Student: The target is an ABM domain-containing protein from a Solirubrobacterales bacterium: MAVGLRIKFEGGTQEQYDALHSHMGVDQNPPQGLIFHSAGPIEGGWGVIDFWQSREAFDRFVQSRLQPALQELGDRTMQTPPDVREFPVHNITKP

The starting nanobody, numbered sequentially along its chain, is: EVQLVESGGGLVQAGGSLRLSCVASGILLLFSEIAWYRQPPGNERDWVATIHWLSTDYADSVKGRFTVSRDNAKNTLYLQMNSLEPEDTATYYCWDETQKIWGQGTLVTVSS

Tutor: The structures and effects described here come from computer predictions, not measurements, and real binding may differ.

Student: Does the variant with L30S and F31M hold onto the target as well as the starting design?

Tutor: No, it is predicted to hold on less well. In the binder's CDR1 loop, L30 rests against target Q67, and F31 against F58, V62, L66, P82 and V84. The variant has no reliable placement on the target. Losing nonpolar bulk probably hurts, but neither mutation can be blamed alone.

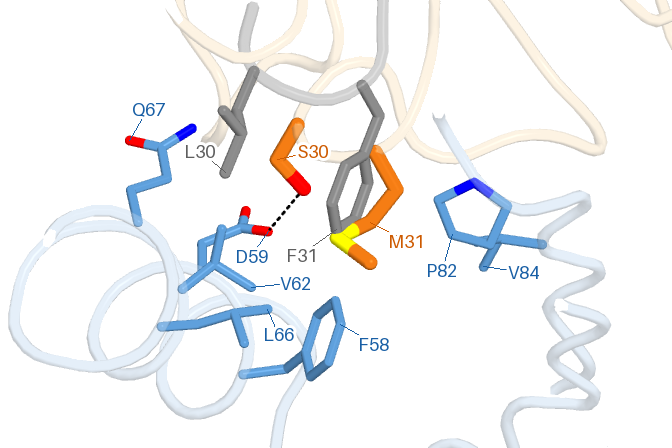
L30S and F31M near target F58, V62, Q67 and P82, with old side chains gray, new ones orange and target residues blue. Only one of the repeated predictions is pictured each time, with dashes for its possible hydrogen bonds; only those that persist from model to model count as bonds in the text.

Student: How does the W53I variant bind compared with the starting design?

Tutor: More weakly, by prediction. W53, in CDR2, lies against target L70 and Q79 through P82, and hydrogen-bonds to the backbone of M78. With isoleucine, no dependable pose emerges. It lacks both the broad ring and the side-chain hydrogen-bond donor, so being hydrophobic seems insufficient here.

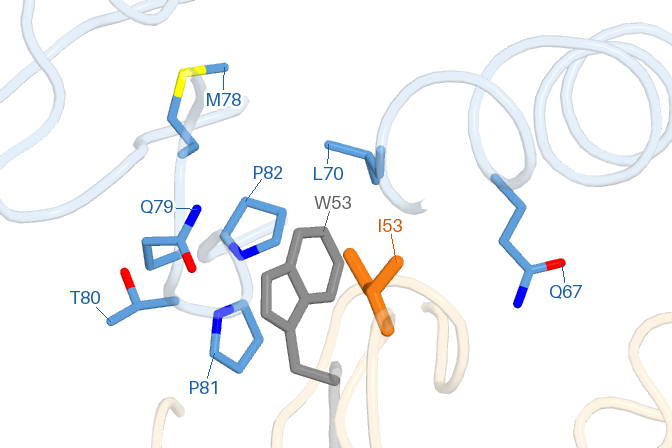
W53I near target L70, M78 and P81.

Student: Does binding get worse or better with L30R?

Tutor: Worse, the prediction suggests. Arginine replaces the leucine touching target Q67, and the binder's position becomes uncertain. A charged group may be hard to accommodate near the nonpolar V62 and L66 of that helix.

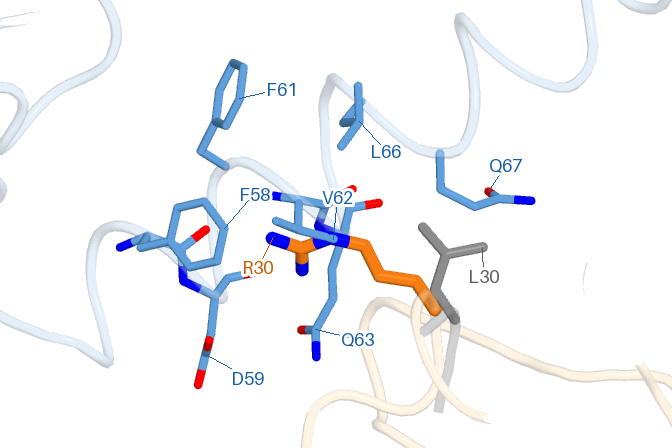
L30R, overlaid on the earlier pose, near target V62, L66 and Q67.

Student: Does W53Q disrupt association with the target?

Tutor: Yes, association is expected to suffer, and no clear arrangement is found. Glutamine can donate a hydrogen bond, but it probably cannot replace the flat surface tryptophan lays against target L70, P81 and P82.

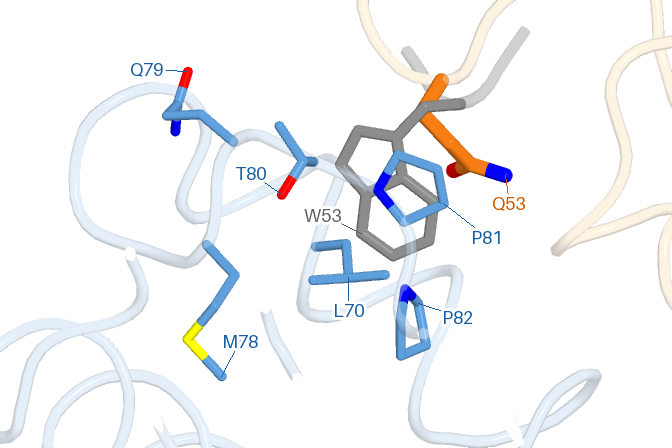
W53Q, overlaid on the earlier pose, near target M78, P81 and P82.

Student: Does binding rise after L28R?

Tutor: No, predicted binding falls. L28, in CDR1, touches target F58, D59 and V62. Arginine could in principle pair with D59, yet the variant finds no convincing fit. Nonpolar contact seems to matter more here.

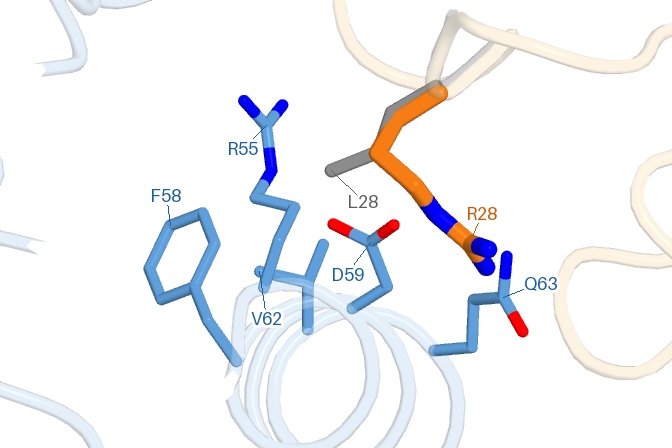
L28R, overlaid on the earlier pose, near target F58, D59 and V62.

Student: Does the L29I variant hold on as well as the starting design?

Tutor: Yes, about as well, according to the prediction. Neither side chain at this CDR1 position keeps a consistent contact with the target, which probably explains the tolerance. The mutation is not kept.

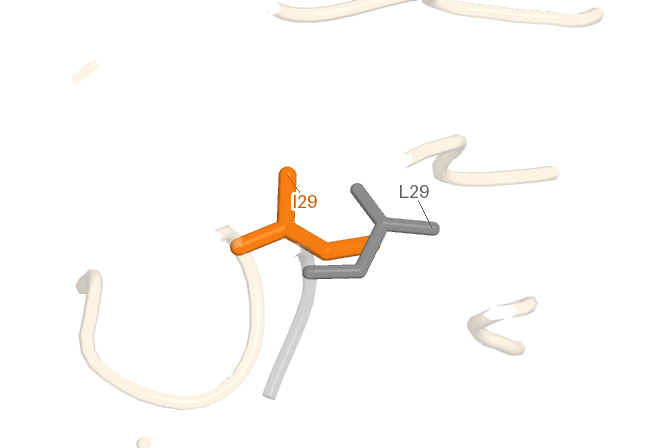
L29I, with no target residue close enough to draw.

Student: How does F31Y compare?

Tutor: It is predicted to bind more weakly, with no trustworthy pose. Tyrosine adds only a hydroxyl, but F31 sits among target F58, V62, L66, P82 and V84. These nonpolar side chains may leave that group neither room nor a partner.

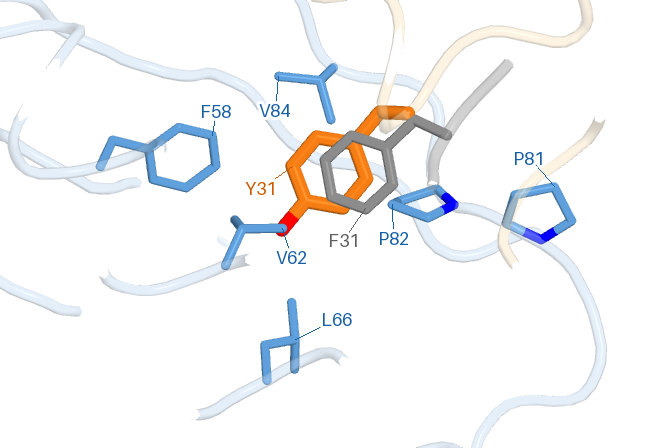
F31Y near target F58, V62, L66, P82 and V84.

Student: Is binding worse or better with L30F?

Tutor: Much better, by prediction. Where leucine touches only target Q67, phenylalanine also reaches V62 and L70, apparently covering more of the helix's hydrophobic face. Its neighbors adjust: the backbone of binder I27 hydrogen-bonds to target R55, and L28 trades D59 and V62 for R55 and V84, while W53 loses its bond to M78. This is now the best design so far.

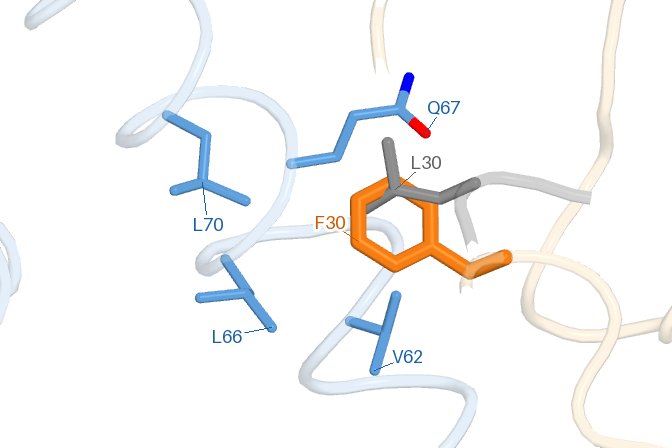
L30F near target V62, L66, Q67 and L70.

Student: Does adding L28F disrupt association?

Tutor: No, it is expected to promote it. Phenylalanine keeps leucine's contacts with target R55, F58 and V84 and extends to E86, while binder F30 picks up L66. The larger ring plausibly fills the space between helix and strand better. L28F joins L30F in the best design so far.

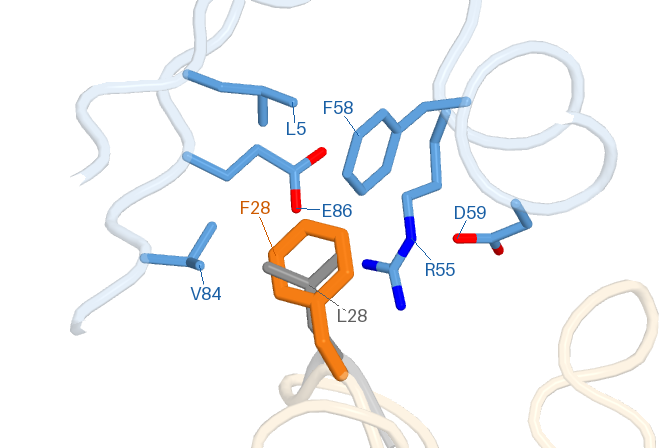
L28F near target R55, F58, V84 and E86.

Student: Does binding rise after K100D?

Tutor: No, predicted binding stays about flat. This CDR3 position has no lasting target contact with either charge. A hydrogen bond appears between binder R70 and target Q67 without evident benefit, and the mutation is left out.

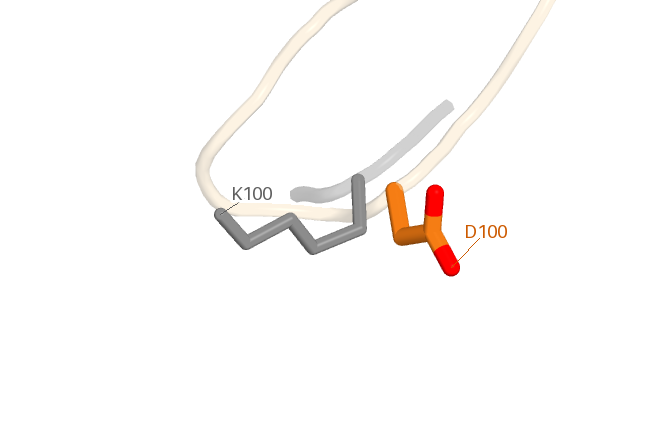
K100D, with no target residue close enough to draw.

Student: Does the F28K variant hold on as well as the best design so far?

Tutor: No, far less well in the prediction, which cannot settle on a placement. Lysine gives up the ring lying against target R55, F58, V84 and E86. It might pair with E86, but it also brings positive charge near R55 and covers nonpolar surface poorly.

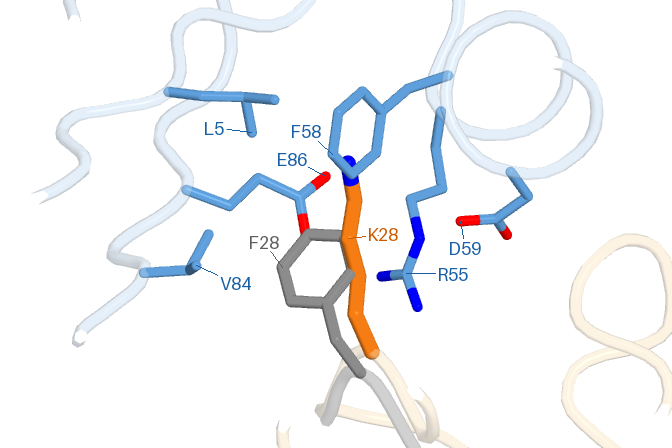
F28K, overlaid on the earlier pose, near target R55, F58, V84 and E86.

Student: How does the variant with F28R and F31K compare?

Tutor: Its predicted binding is much weaker, and its pose is unresolved. Both rings that touch target F58 and V84 give way to flexible, charged chains. Burying those charges is probably costly, though this variant cannot apportion the loss.

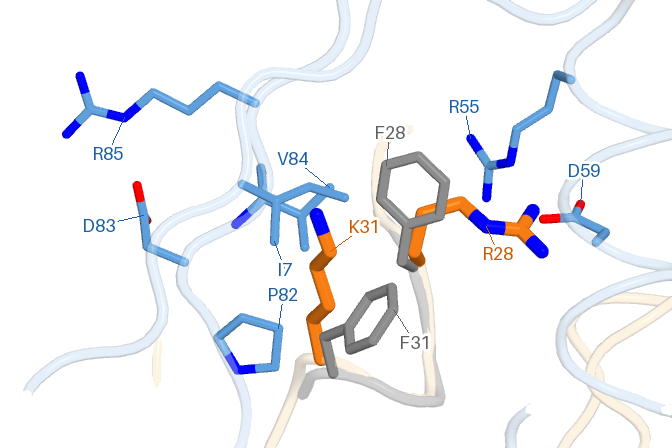
F28R and F31K, overlaid on the earlier pose, near target R55, P82 and V84.

Student: Does binding get worse or better with L29V and H52Y?

Tutor: Better, the prediction says. Position 29 still has no regular target contact. In CDR2, tyrosine touches target P81 as histidine does, and binder W53 gains contact with Q79. A larger aromatic ring may suit the proline, but valine could also influence the shape of CDR1, so the credit cannot be divided. Both enter the best design so far.

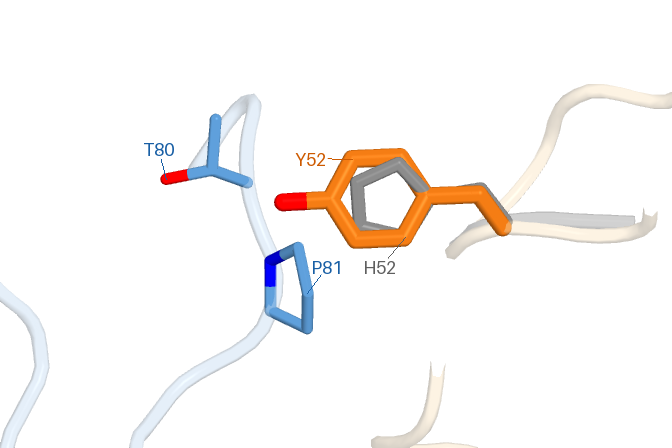
H52Y near target T80 and P81.

Student: Do F30W and L54I together disrupt association?

Tutor: Yes, severely, as modelled. Tryptophan keeps target V62 and L66 but loses Q67 and L70. In CDR2, L54 rests on target L70 and Q71, whereas isoleucine only grazes L70 and G74. Binder A73 also loses target R60 and Q63. Both mutations are hydrophobic, so shape is the likely problem, though either could be responsible.

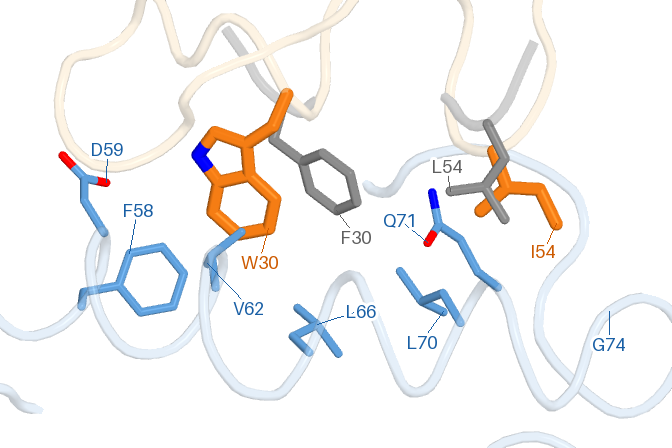
F30W and L54I near target V62, L66, L70 and Q71.

Student: Does binding rise after F28H and Y52E?

Tutor: No, it is predicted to fall. Histidine hydrogen-bonds to target R55 and E86 and still touches F58, but loses V84. Glutamate stays against P81 without an aromatic face. Binder F31 gains target V62, and binder N75 bonds to R55. The new contacts apparently fail to repay the lost nonpolar surface, though the two mutations' effects cannot be separated.

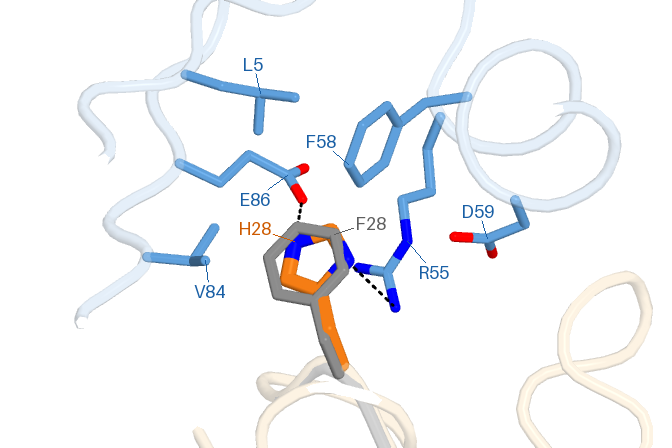
F28H near target R55, F58, V84 and E86.

Student: Does the L54Q variant hold on as well as the best design so far?

Tutor: No, it is expected to hold on less well. Leucine sits against target L70 and Q71, while glutamine merely brushes those residues and Q67. Its polar tip is probably a poorer partner for L70.

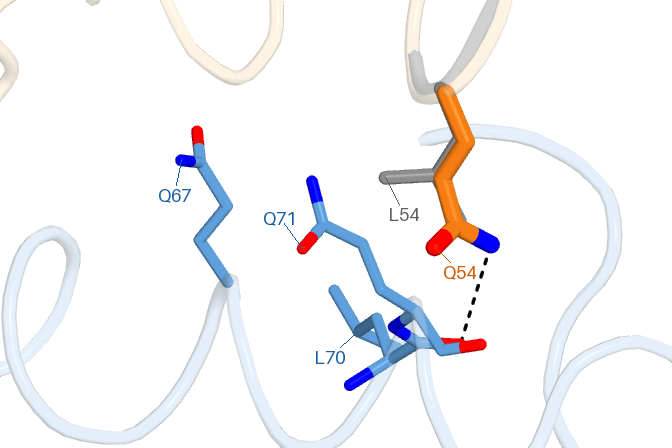
L54Q near target Q67, L70 and Q71.

Student: How does the variant with F28Q and W53N compare?

Tutor: It is predicted to bind far more weakly, with no credible pose. F28 covers target R55, F58, V84 and E86, while W53 covers L70 and Q79 through P82 and, in the best design so far, again bonds to M78. Smaller amides probably cannot supply that surface, although their separate effects are unknown.

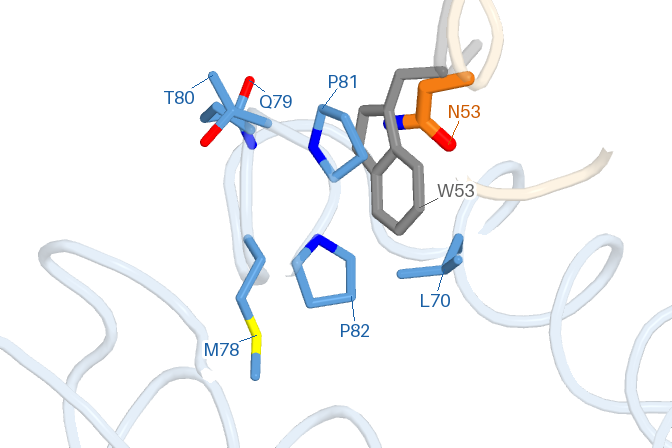
W53N, overlaid on the earlier pose, near target L70, M78 and P81.

Student: Is binding worse or better with F30Y?

Tutor: Much worse, by prediction. Tyrosine keeps target V62, Q67 and L70 but loses L66. Binder L54 also loses target Q71, and binder A73 loses R60. The hydroxyl may fit poorly against the helix and nudge the binder away, though these modest changes do not fully explain so large a drop.

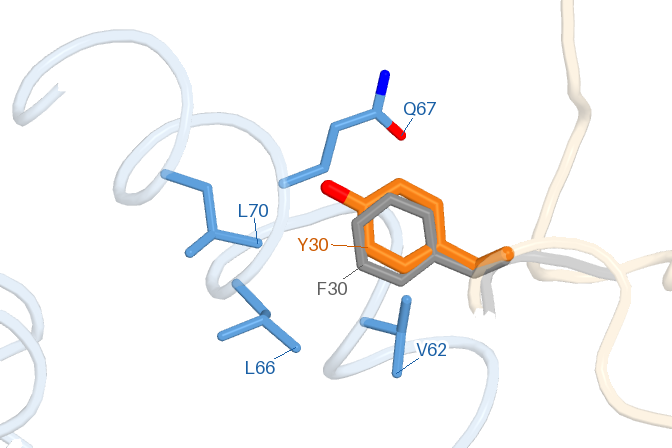
F30Y near target V62, L66, Q67 and L70.

Student: Which design is best overall?

Tutor: The one carrying L28F, L29V, L30F and H52Y. It has a confidently modelled interface and is predicted to bind far better than the starting design: EVQLVESGGGLVQAGGSLRLSCVASGIFVFFSEIAWYRQPPGNERDWVATIYWLSTDYADSVKGRFTVSRDNAKNTLYLQMNSLEPEDTATYYCWDETQKIWGQGTLVTVSS

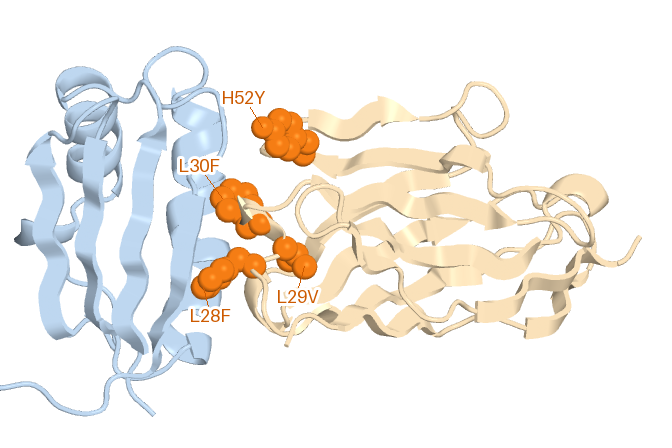
The final complex, with the target pale blue, the binder pale orange and side chains that differ from the start as orange spheres.

Student: What does this target want from a binder?

Tutor: The predictions favor well-fitted aromatic side chains over a largely hydrophobic surface. In CDR1, that means phenylalanine at 28 against target R55, F58, V84 and E86, at 30 along V62, L66, Q67 and L70, and at 31 among F58, L66, P82 and V84.

In CDR2, they favor tryptophan at 53, spanning target L70 and the loop from M78 to P82, and leucine at 54 against L70 and Q71. Tyrosine at 52 suits target P81, though its benefit appears only together with L29V. Around this core, the binder's I27 backbone bonds to target R55, framework N72 bonds to Q63 and Q67, and A73 touches R60 and Q63. Positions 29 and 100 tolerate the changes tried.

The predictions disfavor charged or polar replacements in the core, even with a potential partner nearby, and smaller side chains at 53. Bigger is not always better, either: the variant containing tryptophan at 30 fares poorly, and just adding a hydroxyl at 30 or 31 weakens predicted binding.